Interviewer: How does a helical minibinder cover exposed hydrophobic side chains while satisfying the polar groups of the strands and loops around them? That is the problem at this site on a DUF4440 domain-containing protein from Lactobacillaceae.

The target is: MEKNKAIDGYRQFNVAMRNSDVTTLKQLLSSDFTLTHMSGFVQPIDQWLAQIANGQMHYFSSREQSVNARAIKNGWQVTGNNIVNAQINRGIRTDWQLHTVMEIIEKDGIPVIQKAVVTPY

The 70-residue starting binder is: MAEVIRLIIESIVHIVTLTRQFIKKVKKNKGDKKKVKKITKKFIKLLKEELEYLKELLEEFKEELKEENQ

Predicted complex (target, then binder):
Amino acid sequence: MEKNKAIDGYRQFNVAMRNSDVTTLKQLLSSDFTLTHMSGFVQPIDQWLAQIANGQMHYFSSREQSVNARAIKNGWQVTGNNIVNAQINRGIRTDWQLHTVMEIIEKDGIPVIQKAVVTPY
Amino acid sequence: MAEVIRLIIESIVHIVTLTRQFIKKVKKNKGDKKKVKKITKKFIKLLKEELEYLKELLEEFKEELKEENQ
């Protein structure tokens, strides 16, 4: 898998996320995908997608500030900084500066995201 | 019980993150008193709103403790 295909996977993730497109997210993510939130909570895919679908997690926009990728054994580690306007479970809606580290592998010619770890920057 | 505790922790992390972002924005706009005043007002409003949400979560936690002790 080429570097640009891995970066495209990262970008498709952010587009699907800001559109609450759980169908596309499910296609981009491994069945074992987890999201590590800023708090350190490791959330399974099924719970995270359900919360997007019911509006408990609402990502209104995501603006990419930087992205890069580093080769790893079976794919790419993609690291991006995005400004994400989001509201979490009736908390505040605001712009979050989020640093995301993803592991992305190729499966049947398409990028598949194995995990994402999110921290503020 | 575990869900509400997680939400409390997340809200606390959000408060800390908001504060750090506010400090960075003030530093970035040092010398522009009008913009710093606007940023500060927005920060205070957001912080108050998140604190209200945190209070709601604490009440939910308190109620769950009552139910488990009955």
């Amino acid at each position: 898998m080429e570097k640009n295909k891995a970066i495209d996977g990262y970008r498709q993730f952010n587009v699907a996320m800001r559109n609450s497109d759980v169908t596309t997210l499910k296609q981009l993510l491994s069945s074992d995908f987890t999201l590590t939130h800023m708090s350190g909570f490791v959330q399974p895919i099924d719970q995270w997608l359900a919360q997007i679908a019911n509006g408990q997690m609402h990502y209104f926009s995501s603006r990419e500030q930087s992205v890069n990728a580093r080769a790893i054994k079976n794919g790419w580690q993609v690291t991006g900084n995005n400004i994400v306007n989001a509201q979490i479970n009736r908390g505040i809606r605001t712009d979050w500066q989020l640093h995301t580290v993803m592991e992305i592998i190729e499966k049947d010619g398409i990028p598949v995201i194995q995990k994402a770890v999110v921290t503020p920057y | 019980m575990a869900e509400v505790i997680r939400l409390i922790i997340e809200s606390i992390v959000h408060i800390v993150t908001l504060t750090r972002q506010f400090i960075k924005k003030v530093k970035k706009n040092k010398g522009d008193k009008k913009k710093v005043k606007k940023i500060t007002k927005k920060f205070i409003k957001l912080l108050k709103e998140e604190l209200e949400y945190l209070k709601e979560l604490l009440e939910e936690f308190k109620e769950e403790l009552k139910e488990e002790n009955q």

Designer: Every structure and effect here is predicted, and none comes from measurement. Each mutant is compared with the parent, the best design so far, and edits are always in the binder.

Interviewer: Does Lys24→Tyr/Tyr53→His retain less affinity than the parent?

Designer: No, predicted affinity is about the same, so the parent stays. Position 24 loses its hydrogen bond to the backbone of target Tyr121, and position 53 its bond to that of Asn89. Binder Gln21 gains bonds to the target backbone at Asp95 and Gln97, perhaps compensating.

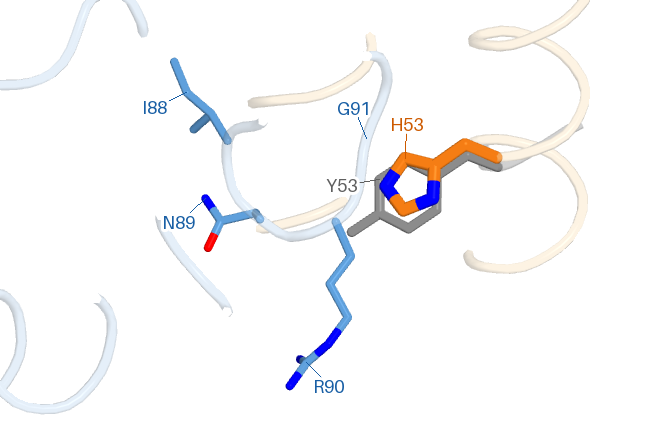
Tyr53→His is shown beside target Ile88 to Gly91, with the old side chain gray, the new one orange and target residues blue. Dashes in these pictures mark polar contacts in a single prediction; the text goes by what most predictions agree on, which may be fewer bonds.

Interviewer: Does Lys24→Leu bind more tightly?

Designer: No, about as tightly in the model. Leucine cannot hydrogen-bond to target Tyr121 and only grazes it, so that bond seems dispensable.

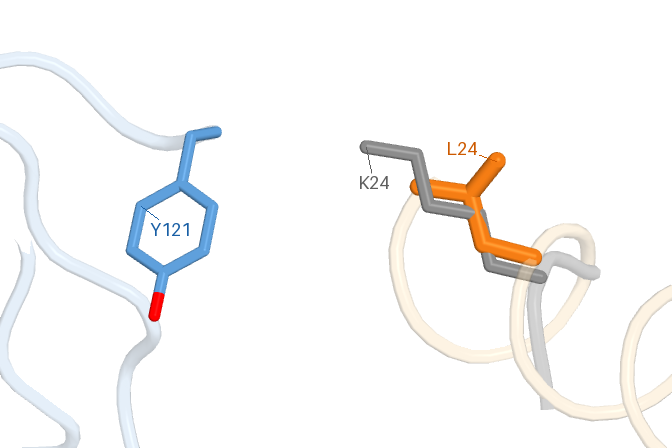
Lys24→Leu is shown with target Tyr121.

Interviewer: Tell me whether Glu56→Ala improves affinity.

Designer: No, computed affinity is steady. This second-helix glutamate only brushes target Arg90, so alanine has little contact to give up.

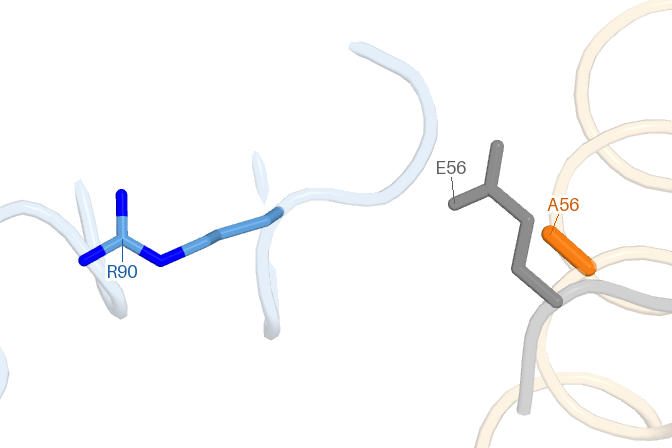
Glu56→Ala is shown with target Arg90.

Interviewer: If we swap in Arg6→Leu/Tyr53→Gln, does the binder hold on differently?

Designer: Yes, its predicted hold is far weaker. Leu6 meets target His37, Phe41 and Gln43, and Gln53 hydrogen-bonds along the target's Ile88 to Gly91 stretch, while binder Thr17 leaves target Pro120. Losing the aromatic ring may outweigh the new bonds, but the edits aren't separated.

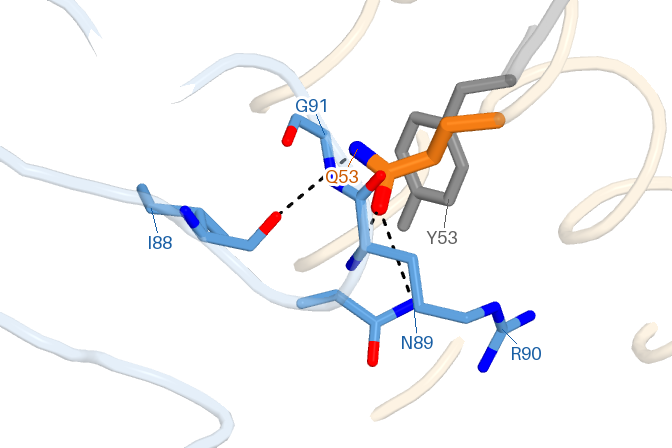
Tyr53→Gln is shown with target Ile88 to Gly91.

Interviewer: Does Glu3→Ser retain less affinity?

Designer: No, it is expected to retain about the same. Glu3, early in the first helix, only skims target Gln51, and serine makes no lasting contact.

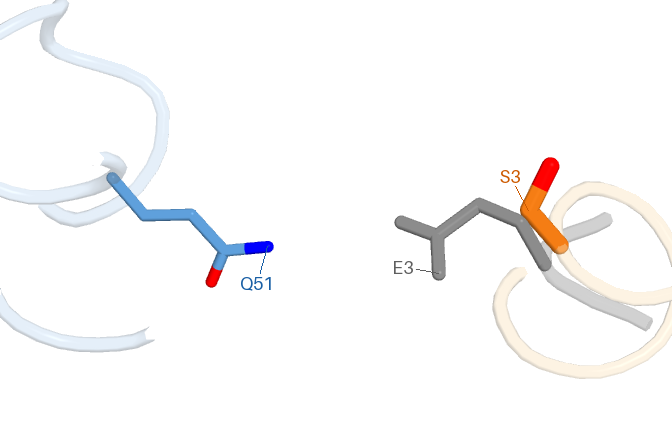
Glu3→Ser is shown with target Gln51.

Interviewer: Does Arg6→Phe bind more tightly?

Designer: No, modelled binding is similar. The ring keeps target Phe41 and adds His37 and Met57, while binder Glu10 slips off target Ser39. Extra hydrophobic contact here brings no evident benefit.

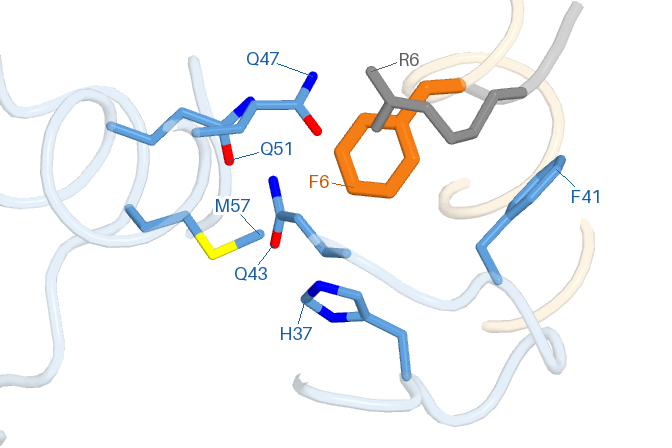
Arg6→Phe is shown with target His37, Phe41 and Met57.

Interviewer: Does Arg6→Gln/Glu10→His improve affinity?

Designer: No, predicted affinity drops. Gln6 still rests on target Phe41, while His10 hydrogen-bonds to target Ser39 and reaches His37 and Ile88. These added contacts don't explain the drop.

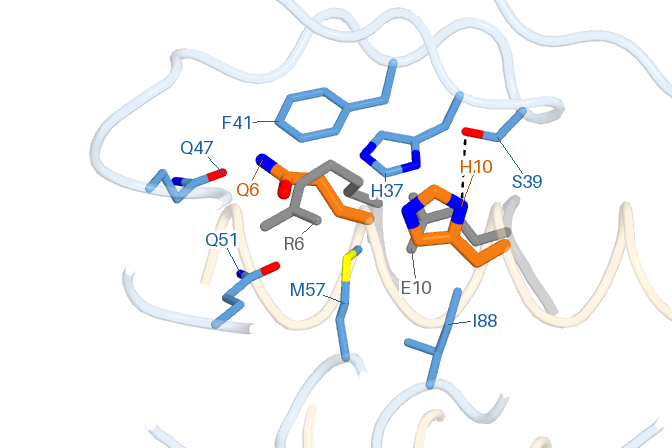
Arg6→Gln/Glu10→His is shown with target His37, Ser39, Phe41 and Ile88.

Interviewer: With Glu10→Gln/Glu50→Asp, does the hold change?

Designer: Yes, the computed hold is much weaker, with no reliable placement of the binder. In the parent, Glu10 touches target Ser39 and Glu50 hydrogen-bonds to the backbone of target Ile92. Aspartate may be too short for that bond, though either edit could be responsible.

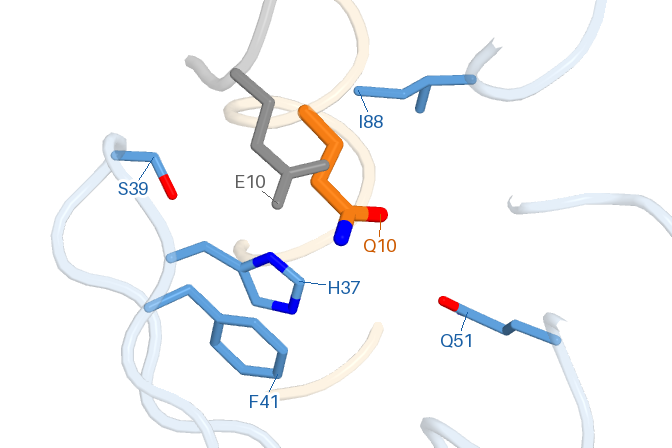
Glu10→Gln is shown with target His37, Ser39 and Ile88.

Interviewer: Does Gln21→Arg/Glu60→Leu retain less affinity?

Designer: Yes, far less by prediction, and the binding geometry becomes uncertain. Arginine adds bulk and charge where Gln21 brushes the target's Asp95 to Gln97 strand, and leucine cannot keep Glu60's salt bridge to target Arg90. Either could matter.

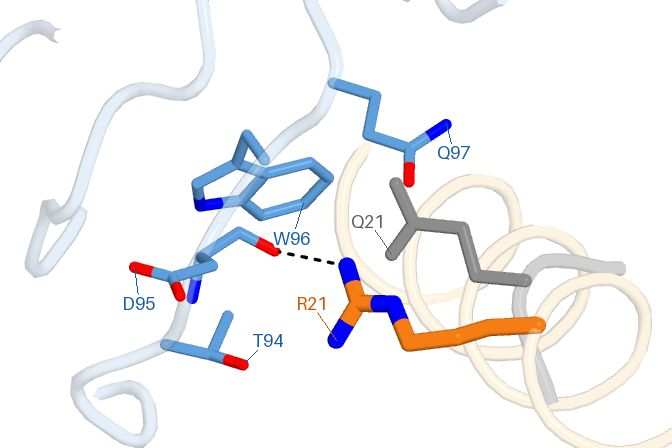
Gln21→Arg is shown with target Thr94 to Gln97.

Interviewer: Does Leu46→Phe bind more tightly?

Designer: No, less tightly in the model. This second-helix leucine lies against target Ile92 and Thr94. Phenylalanine keeps only Ile92, and binder Leu18 shifts from Ile92 to Thr94, suggesting that the ring disturbs a close fit.

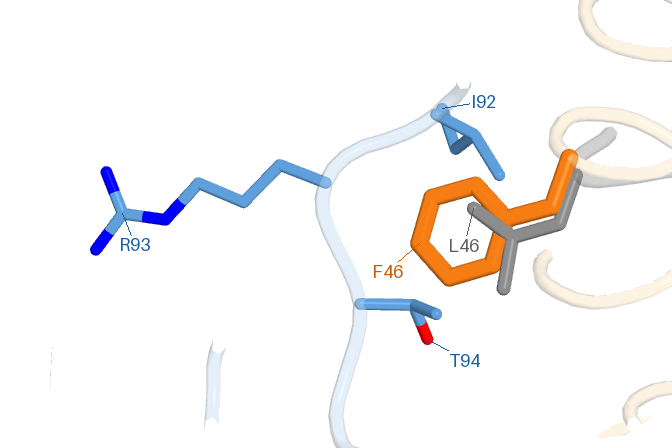
Leu46→Phe is shown with target Ile92 to Thr94.

Interviewer: Tell me whether Arg6→Gln alone improves affinity.

Designer: No, expected affinity is steady. Glutamine leans on target Phe41 as arginine does, so the charge seems unnecessary. That points to His10, alone or in combination, as the liability in Arg6→Gln/Glu10→His.

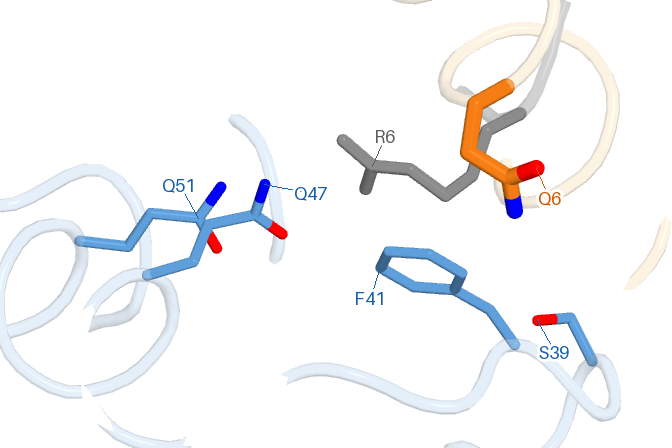
Arg6→Gln is shown with target Ser39 and Phe41.

Interviewer: If we swap in Leu7→His/Glu60→Trp, is the hold different?

Designer: Yes, the binder is predicted to lose much of its hold and has no dependable position. The edits replace a leucine touching target Asn89 and remove the acid paired with target Arg90. Their shares of the loss are unknown.

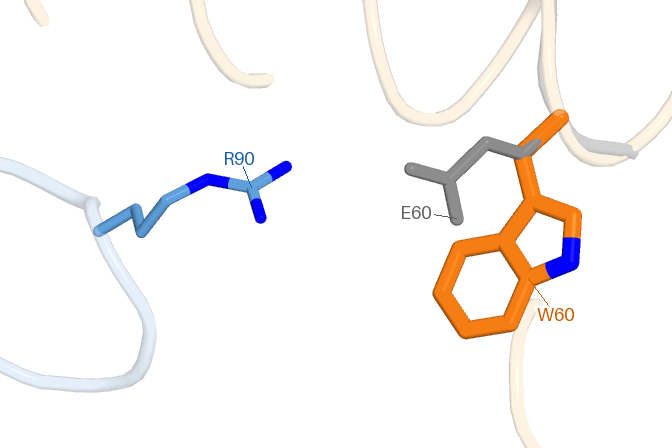
Glu60→Trp is shown near target Arg90, with the mutant laid onto the parent's pose.

Interviewer: Does Glu10→Ala/Thr17→Val retain less affinity?

Designer: No, it has more predicted affinity and becomes the parent. Valine replaces threonine's hydroxyl with a methyl, keeping target Trp96 and Pro120 and adding Met38, which plausibly suits that nonpolar patch. Ala10 only grazes target Ser39 and may spare the cost of partly burying a charge. Neither edit can take sole credit.

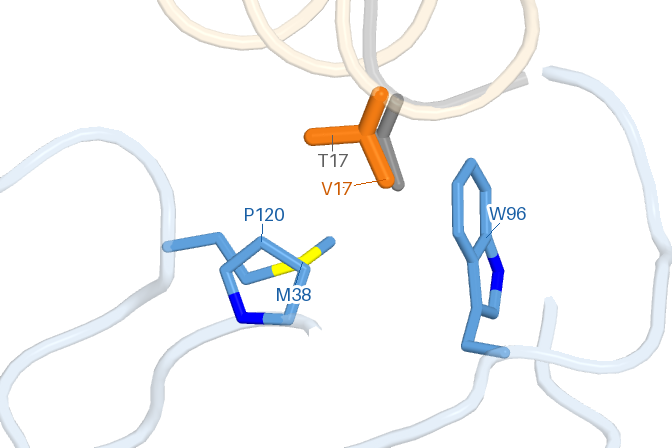
Thr17→Val is shown with target Met38, Trp96 and Pro120.

Interviewer: Does Glu50→Gln bind more tightly than this new parent?

Designer: No, modelled binding is weaker. Glutamine keeps the hydrogen bond to the backbone of target Ile92, but binder Leu46 loses target Thr94, even as binder His14 gains a bond to it. A neutral amide may be a poorer partner for that backbone than a carboxylate.

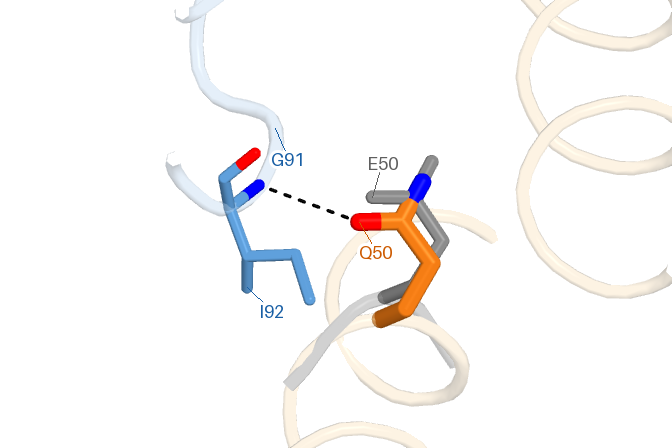
Glu50→Gln is shown with target Gly91 and Ile92.

Interviewer: Does Tyr53→Trp improve affinity?

Designer: No, computed affinity is steady. Tryptophan still covers target Arg90 and Gly91 and adds a bond to the Asn89 backbone. Binder Glu56 and Glu60 lose the salt bridges they make to Arg90 in this parent, possibly cancelling the gain.

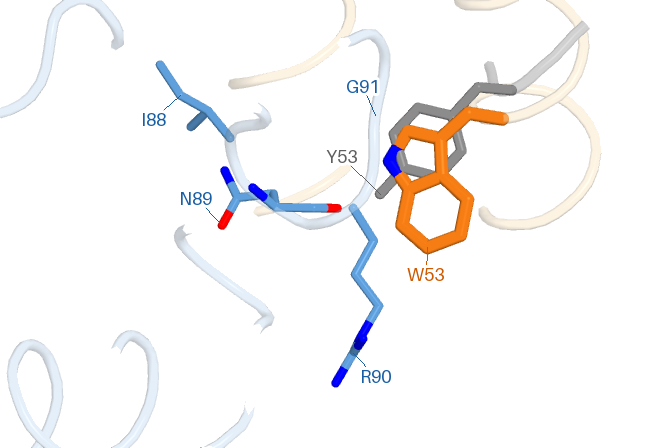
Tyr53→Trp is shown with target Ile88 to Gly91.

Interviewer: With Ala10→Asp/Glu60→Trp, does the binder hold on differently?

Designer: Yes, its predicted hold falls sharply, and its placement is unresolved. Aspartate returns a charge beside target Ser39, while tryptophan removes a partner for target Arg90. Both are plausible costs.

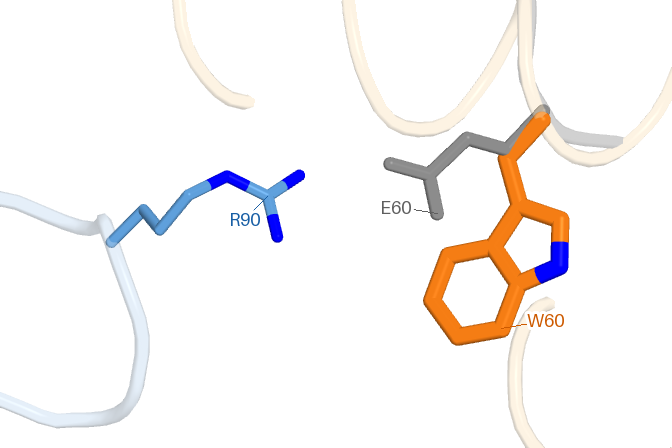
Glu60→Trp is shown near target Arg90, with the mutant overlaid on the parent's pose.

Interviewer: Does Leu7→Glu retain less affinity?

Designer: No, it is predicted to have more, and is carried forward. Leucine hardly reaches target Asn89 in the parent, whereas glutamate lies against it and forms a salt bridge with target Arg90, which binder Glu56 releases. Binder His14 also gains a hydrogen bond to target Thr94. An acid probably suits this polar, positively charged loop better.

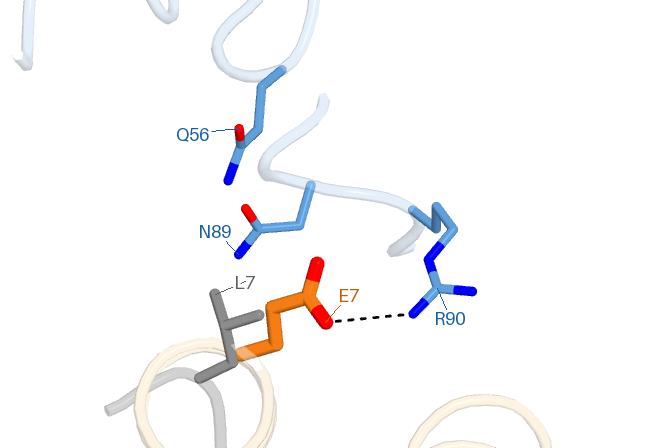
Leu7→Glu is shown with target Gln56, Asn89 and Arg90.

Interviewer: Does Glu3→Gln/Gln21→Trp bind more tightly?

Designer: No, far less tightly in the model, with no trustworthy bound arrangement. In this parent, Glu3 hydrogen-bonds to target Gln56, and Gln21 to the target backbone at Asp95 and Gln97. Bulky tryptophan cannot reproduce those backbone bonds and is the likelier cause, though it isn't isolated.

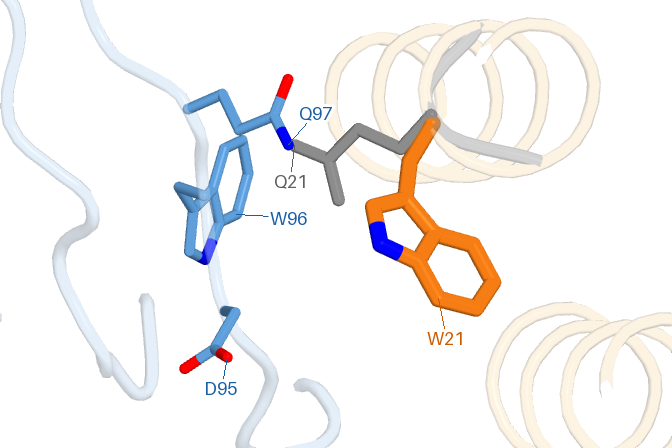
Gln21→Trp is shown near target Asp95 to Gln97, with the mutant laid onto the parent's pose.

Interviewer: Which design is best overall?

Designer: The one carrying Leu7→Glu/Glu10→Ala/Thr17→Val. It is predicted to bind far better than the start, with a confidently modelled interface.

Its sequence is: MAEVIREIIASIVHIVVLTRQFIKKVKKNKGDKKKVKKITKKFIKLLKEELEYLKELLEEFKEELKEENQ

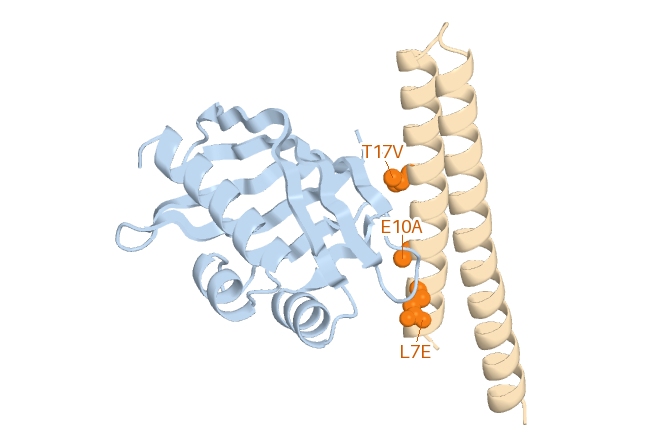
The final complex is shown with the target pale blue, the binder pale orange and the changed side chains as orange spheres.

Interviewer: What does this target want from a binder?

Designer: The predictions favor a nonpolar centre with polar partners around it. On the binder's first helix, that means valine at 17 against target Met38 and Trp96, together with a small, neutral alanine at 10, and glutamate at 7 for target Arg90. Binder Val13, His14 and Leu18 also line the interface, though no edit probes them, and Gln21 offers an amide to the target's strand backbone.

On the second helix, they favor leucine at 46 and glutamate at 50 against target Ile92, and probably an aromatic ring at 53 over target Gly91. Binder Glu60 looks worth keeping, since every mutant replacing it fares far worse, but each carries another edit, and Tyr53→Trp loses that salt bridge without net cost.

Binder positions 3, 6, 24 and 56 tolerate the single edits tried. The predictions argue against phenylalanine at 46 and glutamine at 50 and, less certainly because the edits come paired, against bulk at 21 and large or charged side chains at 10.